# Designing a minibinder for an HMA domain

A methionine on a target helix sits at the center of this site, with a short strand and a loop beside it. The target is an HMA domain-containing protein from Bacteroidota, and the binder has 65 residues.

Target sequence: MLLTGCAENSNKSKQTDINQADNVSVEISIEGMSCMSCVANVKKTLSDLNGIKEVKVSLENKNATLQYNPNIIPIDKIKQSINEIGYNAGTVKTLSQ

Starting binder: SSAAEDLRDFLEANPDFPSSLKAEVKAIVDSGGRFSRDMLELYIDAFPKRPGFQELVRRVKDEQS

Modelled complex:
């Protein structure tokens, strides 16, 4: 029928003091960007996703940094979106601070 | 010269930048065109280790606004 544990997973991101600060800052490595149009495509694709903001794409560093709300969009969907437009999303680092 | 012309000349003088960027900037400057705001922000973010380039792009943004 359905996954019996899914409500518990989605439910326990509730740390009350940080719900408005639920966003997580991450850096995602991206291979295959070689030109400015590549950078533009990645930025547009990520910026259009629900639950994401502050998208910055670096050609020089071969990565993107962004803030996302894990209660709205899982990190695997973000990586999948990069892969779907022809690039290789790799290591995800949580940015502290 | 304008900030846009300076940006074109800067990129011509600095071989480390991608040829696609040099060609795009040259095409816009030589046609008398304008850079969109989104394009200029994308340039700034794309090269976080190049503050001289970033400052020149900000000048283009200011001059066009």
């Amino acid at each position: 029928m359905l996954l019996t544990g899914c409500a518990e997973n989605s439910n326990k991101s509730k740390q009350t003091d940080i719900n408005q600060a639920d966003n997580v800052s991450v850096e995602i490595s991206i291979e295959g960007m070689s030109c400015m149009s590549c950078v533009a495509n990645v930025k547009k694709t990520l910026s259009d996703l629900n639950g994401i903001k502050e998208v910055k794409v670096s050609l020089e560093n071969k990565n993107a940094t962004l803030q996302y709300n894990p209660n709205i969009i899982p990190i695997d969907k973000i990586k999948q979106s990069i892969n779907e437009i022809g690039y290789n999303a790799g290591t995800v680092k949580t940015l502290s601070q | 010269s304008s900030a846009a012309e300076d940006l074109r000349d800067f990129l011509e003088a600095n071989p480390d930048f991608p040829s696609s960027l040099k060609a795009e900037v040259k095409a816009i400057v030589d046609s008398g065109g304008r850079f969109s705001r989104d394009m200029l922000e994308l340039y700034i973010d794309a090269f976080p280790k190049r503050p001289g380039f970033q400052e020149l792009v900000r000048r283009v943004k200011d001059e066009q606004s």

Every structure and effect on binding here is a prediction, presumably sensible but never measured.

Initially, binder residues L21, L42, Y43, A46 and F47 gather around that methionine, M36. Each step makes substitutions in the parent sequence, the best binder so far.

## S20->Y + L42->M + A46->Y

What happens with two tyrosines and a methionine facing the target? The combination is computed to be strongly unfavorable. In the parent sequence, S20 grazes target C35 and M36, L42 lies against the target helix, and the A46 backbone hydrogen-bonds to target S58, L59 and E60. The variant has no reliable pose, so crowding is only a plausible explanation.

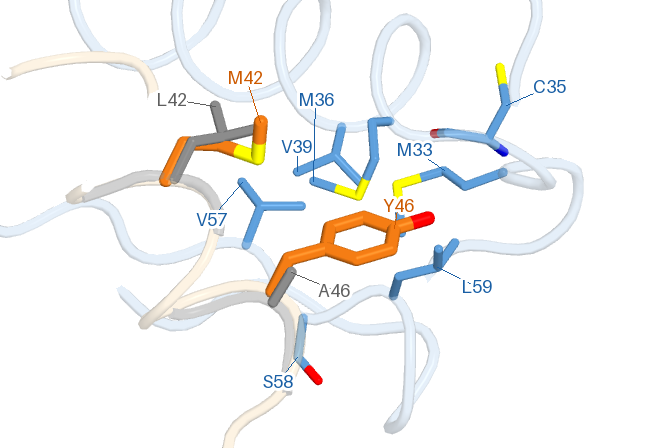
A46->Y and L42->M are overlaid on the parent pose near target M36, V39 and L59, with old side chains gray, new ones orange and target residues blue. These views use one predicted model apiece and draw its polar contacts as dashes; the text counts only contacts that most of the models share.

## K49->N + V57->I

How does a shorter, neutral loop residue fare alongside an isoleucine in helix 4? This pair is computed to be favorable and enters the parent sequence. N49 keeps the lysine's backbone hydrogen bond and packing with target E60, and adds a hydrogen bond to target N61. That bond may explain the gain, although binder I57, which has no steady target contact, could also contribute.

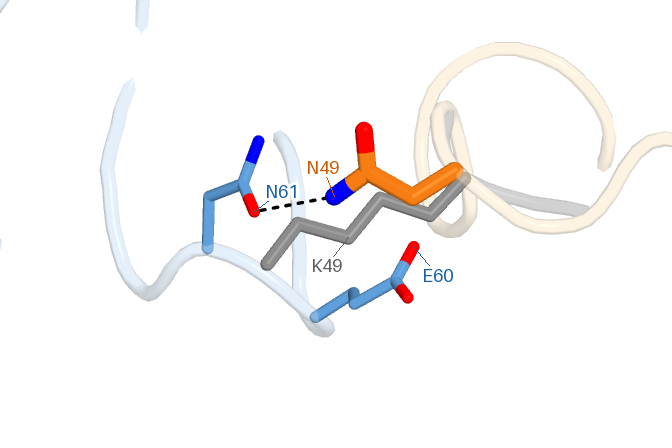
K49->N is shown beside target E60 and N61.

## A46->F + F47->S + P48->I

What if the end of helix 3 and its adjoining loop are rebuilt? The effect is computed to be very unfavorable. Binder A46 and F47 normally touch target M36, while P48 rests against target S58 and E60. No dependable pose remains, perhaps because moving the ring and removing the rigid proline disturb the backbone hydrogen bonds.

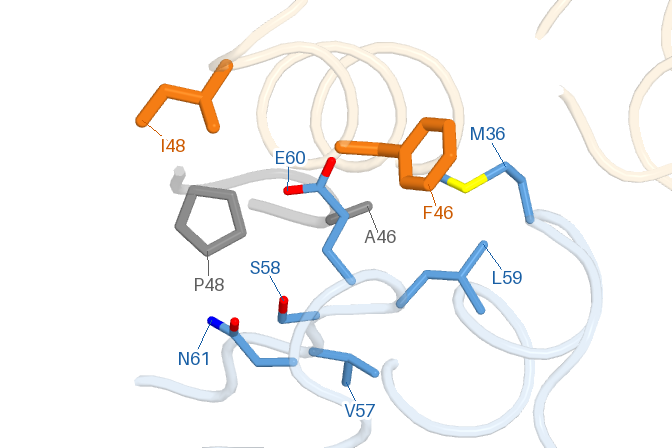
A46->F and P48->I appear with target M36 and V57 through N61.

## E24->M + A46->W + N49->H

How does tryptophan at 46 do, with methionine at 24 and histidine at 49? Together they are computed to be highly unfavorable. Binder E24 only brushes target M36, but A46 and N49 both bond to the target loop. The variant cannot be placed with confidence; an indole may be too large where the backbones meet.

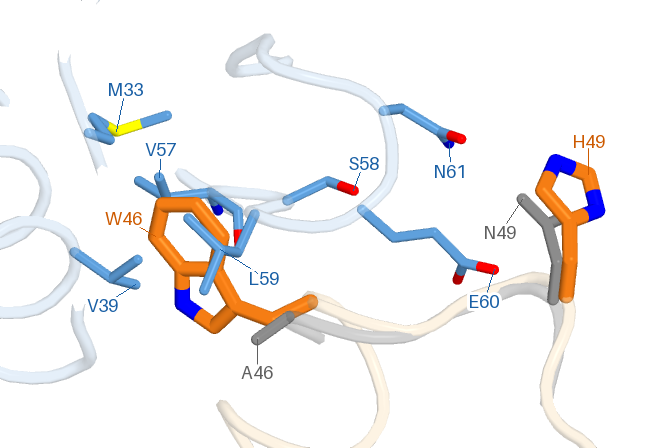
A46->W and N49->H are laid onto the parent pose near target V57 through N61.

## S20->F + N49->E

What follows from a ring in helix 2 and an acid in the loop? The outcome is computed to be sharply unfavorable. F20 trades serine's hydrogen bond to the target M36 backbone for packing against target S34, C35, M36 and L59. E49 loses the bond to target N61 and brings a negative charge close to target E60. Binder E24 gains contact with M36 as A46 loses it. Repulsion and lost hydrogen bonds probably outweigh the added packing.

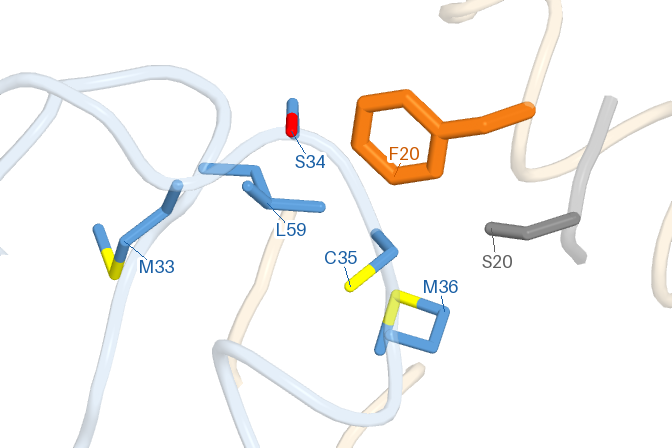
S20->F is shown with target M33 through M36 and L59.

## D9->R + I44->L + E55->A

Do substitutions spread over helices 1, 3 and 4 matter? These are computed to be favorable, and all are carried forward. None of the positions steadily touches the target before or after, so contacts do not explain the gain.

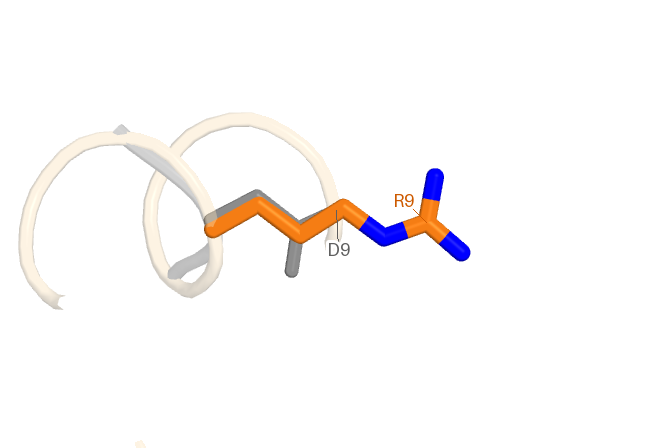
D9->R is shown with no target residue near enough to draw.

## R34->K + A46->S

What does a hydroxyl at 46 do, paired with an exchange of basic residues? The step is computed to be unfavorable. S46 keeps the backbone hydrogen bonds but loses alanine's packing against target M36, while binder position 34 has no steady contact either way. A nonpolar methyl probably suits the methionine better, though this pair cannot isolate the cause.

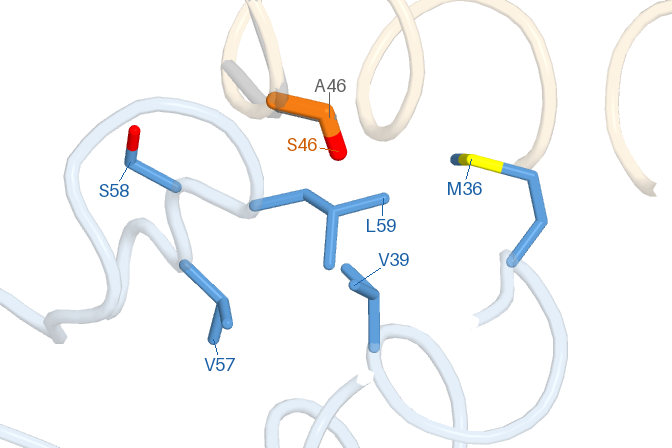
A46->S appears among target M36, V39 and V57 through L59.

## S20->L + L42->Y + A46->S

And if that serine comes with leucine at 20 and tyrosine at 42? This set is computed to be strongly unfavorable. It removes the S20 hydroxyl that bonds to the target backbone and alters two binder side chains touching M36. Without a trustworthy pose, their separate roles stay unclear.

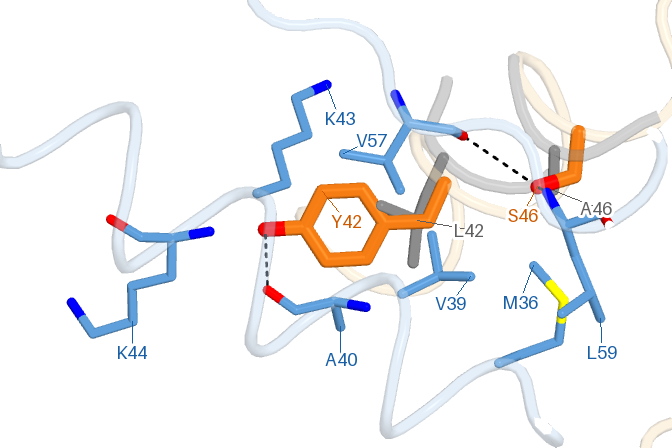
A46->S and L42->Y are drawn with target M36, V39, A40, K43 and L59.

## P18->H + L42->V

How do a loop histidine and a shorter hydrophobic residue at 42 compare with the parent sequence? They are computed to be far less favorable. H18 hydrogen-bonds to the target S34 backbone and packs where proline made only glancing contact. V42, however, keeps target V39 and A40 while losing M36 and K43, suggesting that leucine's reach matters.

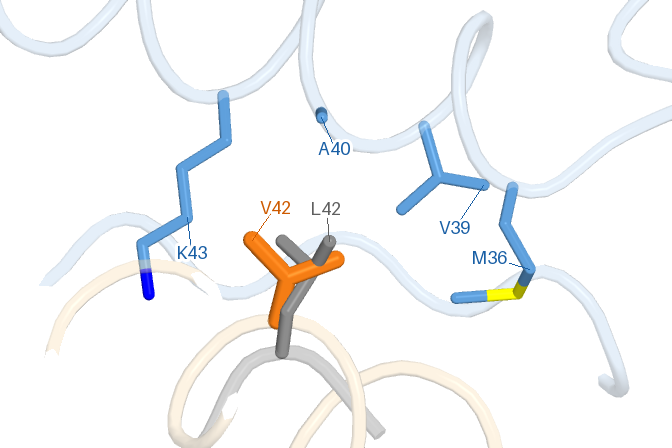
L42->V faces target M36, V39, A40 and K43.

## E24->D + L42->R + D45->I

What comes of shortening one acid and rearranging the charges on helix 3? The change is computed to be heavily unfavorable. Binder D45 ordinarily forms a salt bridge with target K43. Isoleucine cannot, and R42 would put a positive charge near that same lysine. This remains an inference, since no convincing pose emerges.

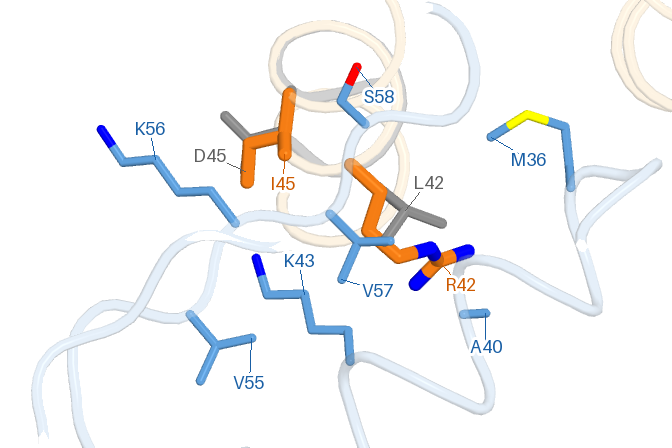
L42->R and D45->I are overlaid on the parent pose near target M36, K43 and K56.

## E24->D + L42->H

Suppose D45 stays, and histidine at 42 accompanies the shorter acid? The pair is computed to be very unfavorable. Its placement is uncertain, but a polar ring seems a poor replacement for leucine against target M36, V39 and A40. An effect of binder D24 cannot be excluded.

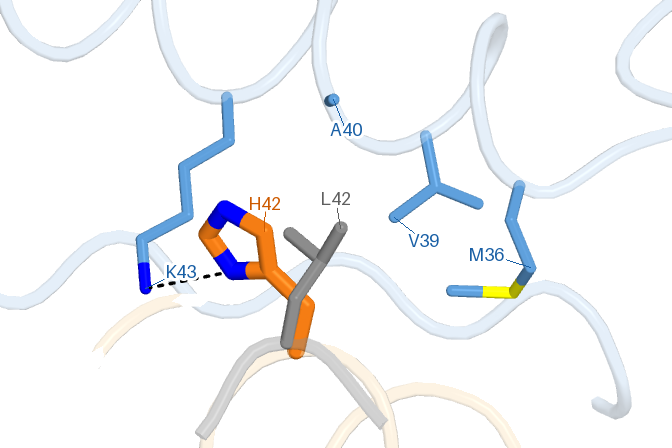
L42->H is shown beside target M36, V39, A40 and K43.

## S19->E + K26->R + Q54->H

What do polar exchanges in helices 2 and 4 bring? They are computed to be favorable and join the parent sequence. None makes steady target contact, yet binder R50 now forms a salt bridge with target E60. The benefit may be indirect, and no single substitution can claim it.

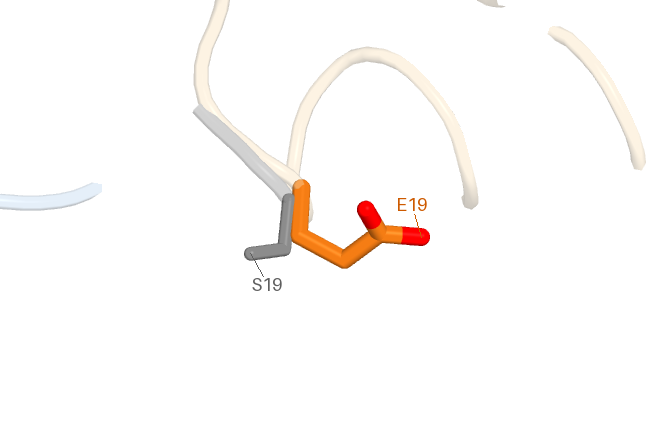
S19->E appears with no target residue within drawing distance.

## D45->W + A46->Y + R50->H

How does the site receive three aromatic rings? The trio is computed to be severely unfavorable. It removes the side chains that pair with target K43 and E60, and enlarges binder A46, whose backbone now bonds to target V57, L59 and E60. Any of these could explain why no reliable pose is found.

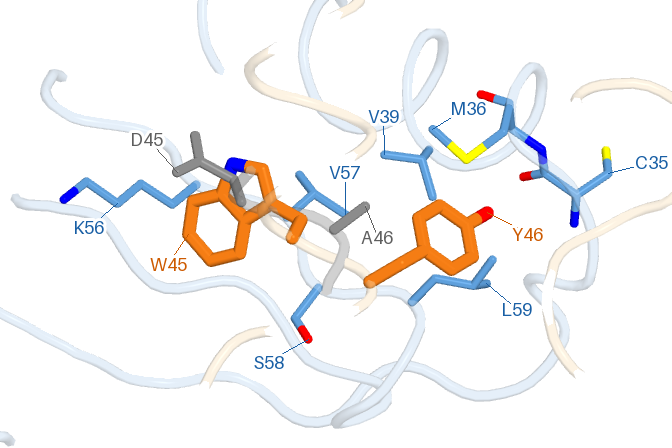
D45->W and A46->Y are laid onto the parent pose near target M36 and K56 through L59.

## E19->S + L44->A + F47->Y

What about restoring serine at 19, trimming 44 and adding a hydroxyl at 47? This is computed to be unfavorable. Y47 keeps target L59 but exchanges M36 for E60, and binder S20 loses its packing against target C35. Reduced nonpolar contact may be responsible, though positions 19 and 44 could act indirectly.

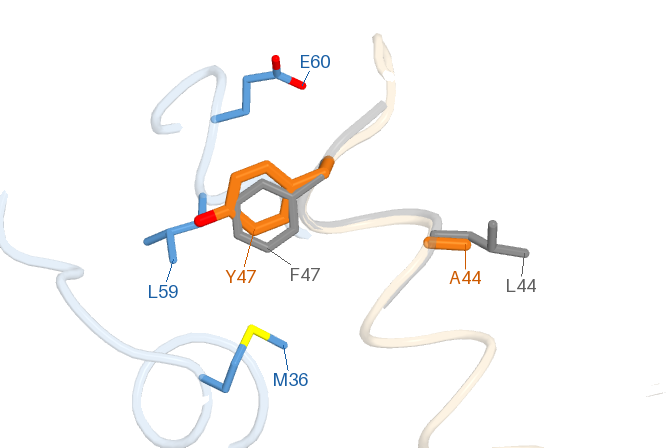
F47->Y and L44->A are drawn with target M36, L59 and E60.

## L42->Y + R50->N

Where does tyrosine at 42 lead when paired with asparagine at 50? The result is computed to be strongly unfavorable. Y42 hydrogen-bonds to the target M36 backbone but loses contact with K43, and N50 only skims target E60, without a salt bridge. Elsewhere, binder P18 gains packing, N49 gains a hydrogen bond to E60, and S20 loses target C35. The new contacts apparently cannot cover the losses.

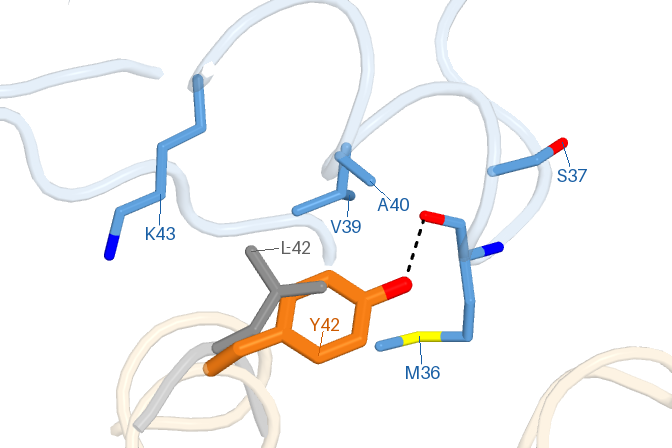
L42->Y appears with target M36, S37, V39, A40 and K43.

## D45->T + A46->W + P48->G

What happens with threonine, tryptophan and glycine around the end of helix 3? They are computed to be highly unfavorable. Threonine lacks the charge to pair with target K43, tryptophan may obstruct the backbone pairing, and glycine lacks the ring that meets target S58 and E60. No credible pose is available to separate these possibilities.

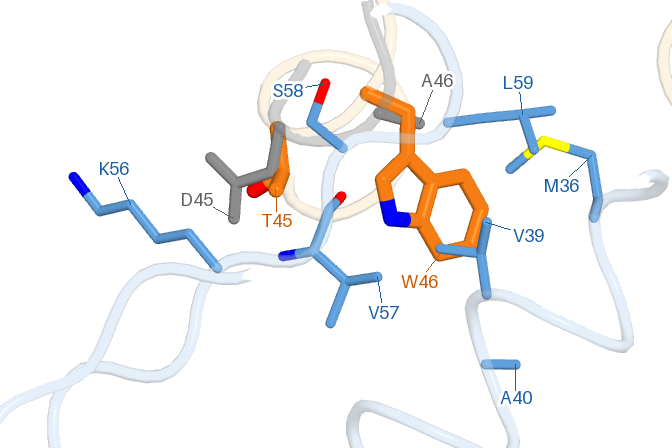
A46->W and D45->T are overlaid on the parent pose near target M36 and K56 through L59.

## The resulting design and what the target wants

The best design comes from step 12 and carries D9->R + S19->E + K26->R + I44->L + K49->N + Q54->H + E55->A + V57->I. It is computed to be far more favorable than the start, with a confidently predicted interface.

Final binder: SSAAEDLRRFLEANPDFPESLKAEVRAIVDSGGRFSRDMLELYLDAFPNRPGFHALIRRVKDEQS

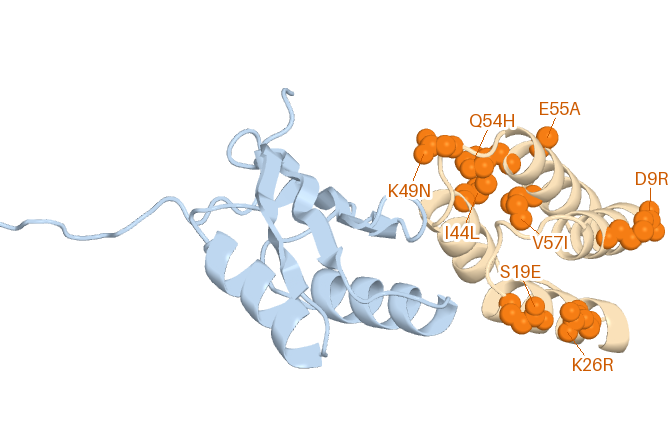
The whole complex shows the target in pale blue and the binder in pale orange, with side chains that differ from the start as orange spheres.

The predictions favor surrounding target M36 with the hydrophobic side chains of binder L21, L42, Y43, A46 and F47. Leucine seems to suit position 42, spanning the target helix, and alanine position 46, where the backbones pair. Every variant that changes either fares worse, though always with other substitutions present.

Around this core, they favor a small hydrogen-bond donor at binder position 20, proline at 48, an acid at 45 for target K43, a neutral amide at 49 for target N61, and a base at 50 for target E60. They argue against bulk or polarity at 46, shorter, charged or aromatic residues at 42, a negative charge beside target E60, and giving up salt bridges or hydrogen bonds for extra packing.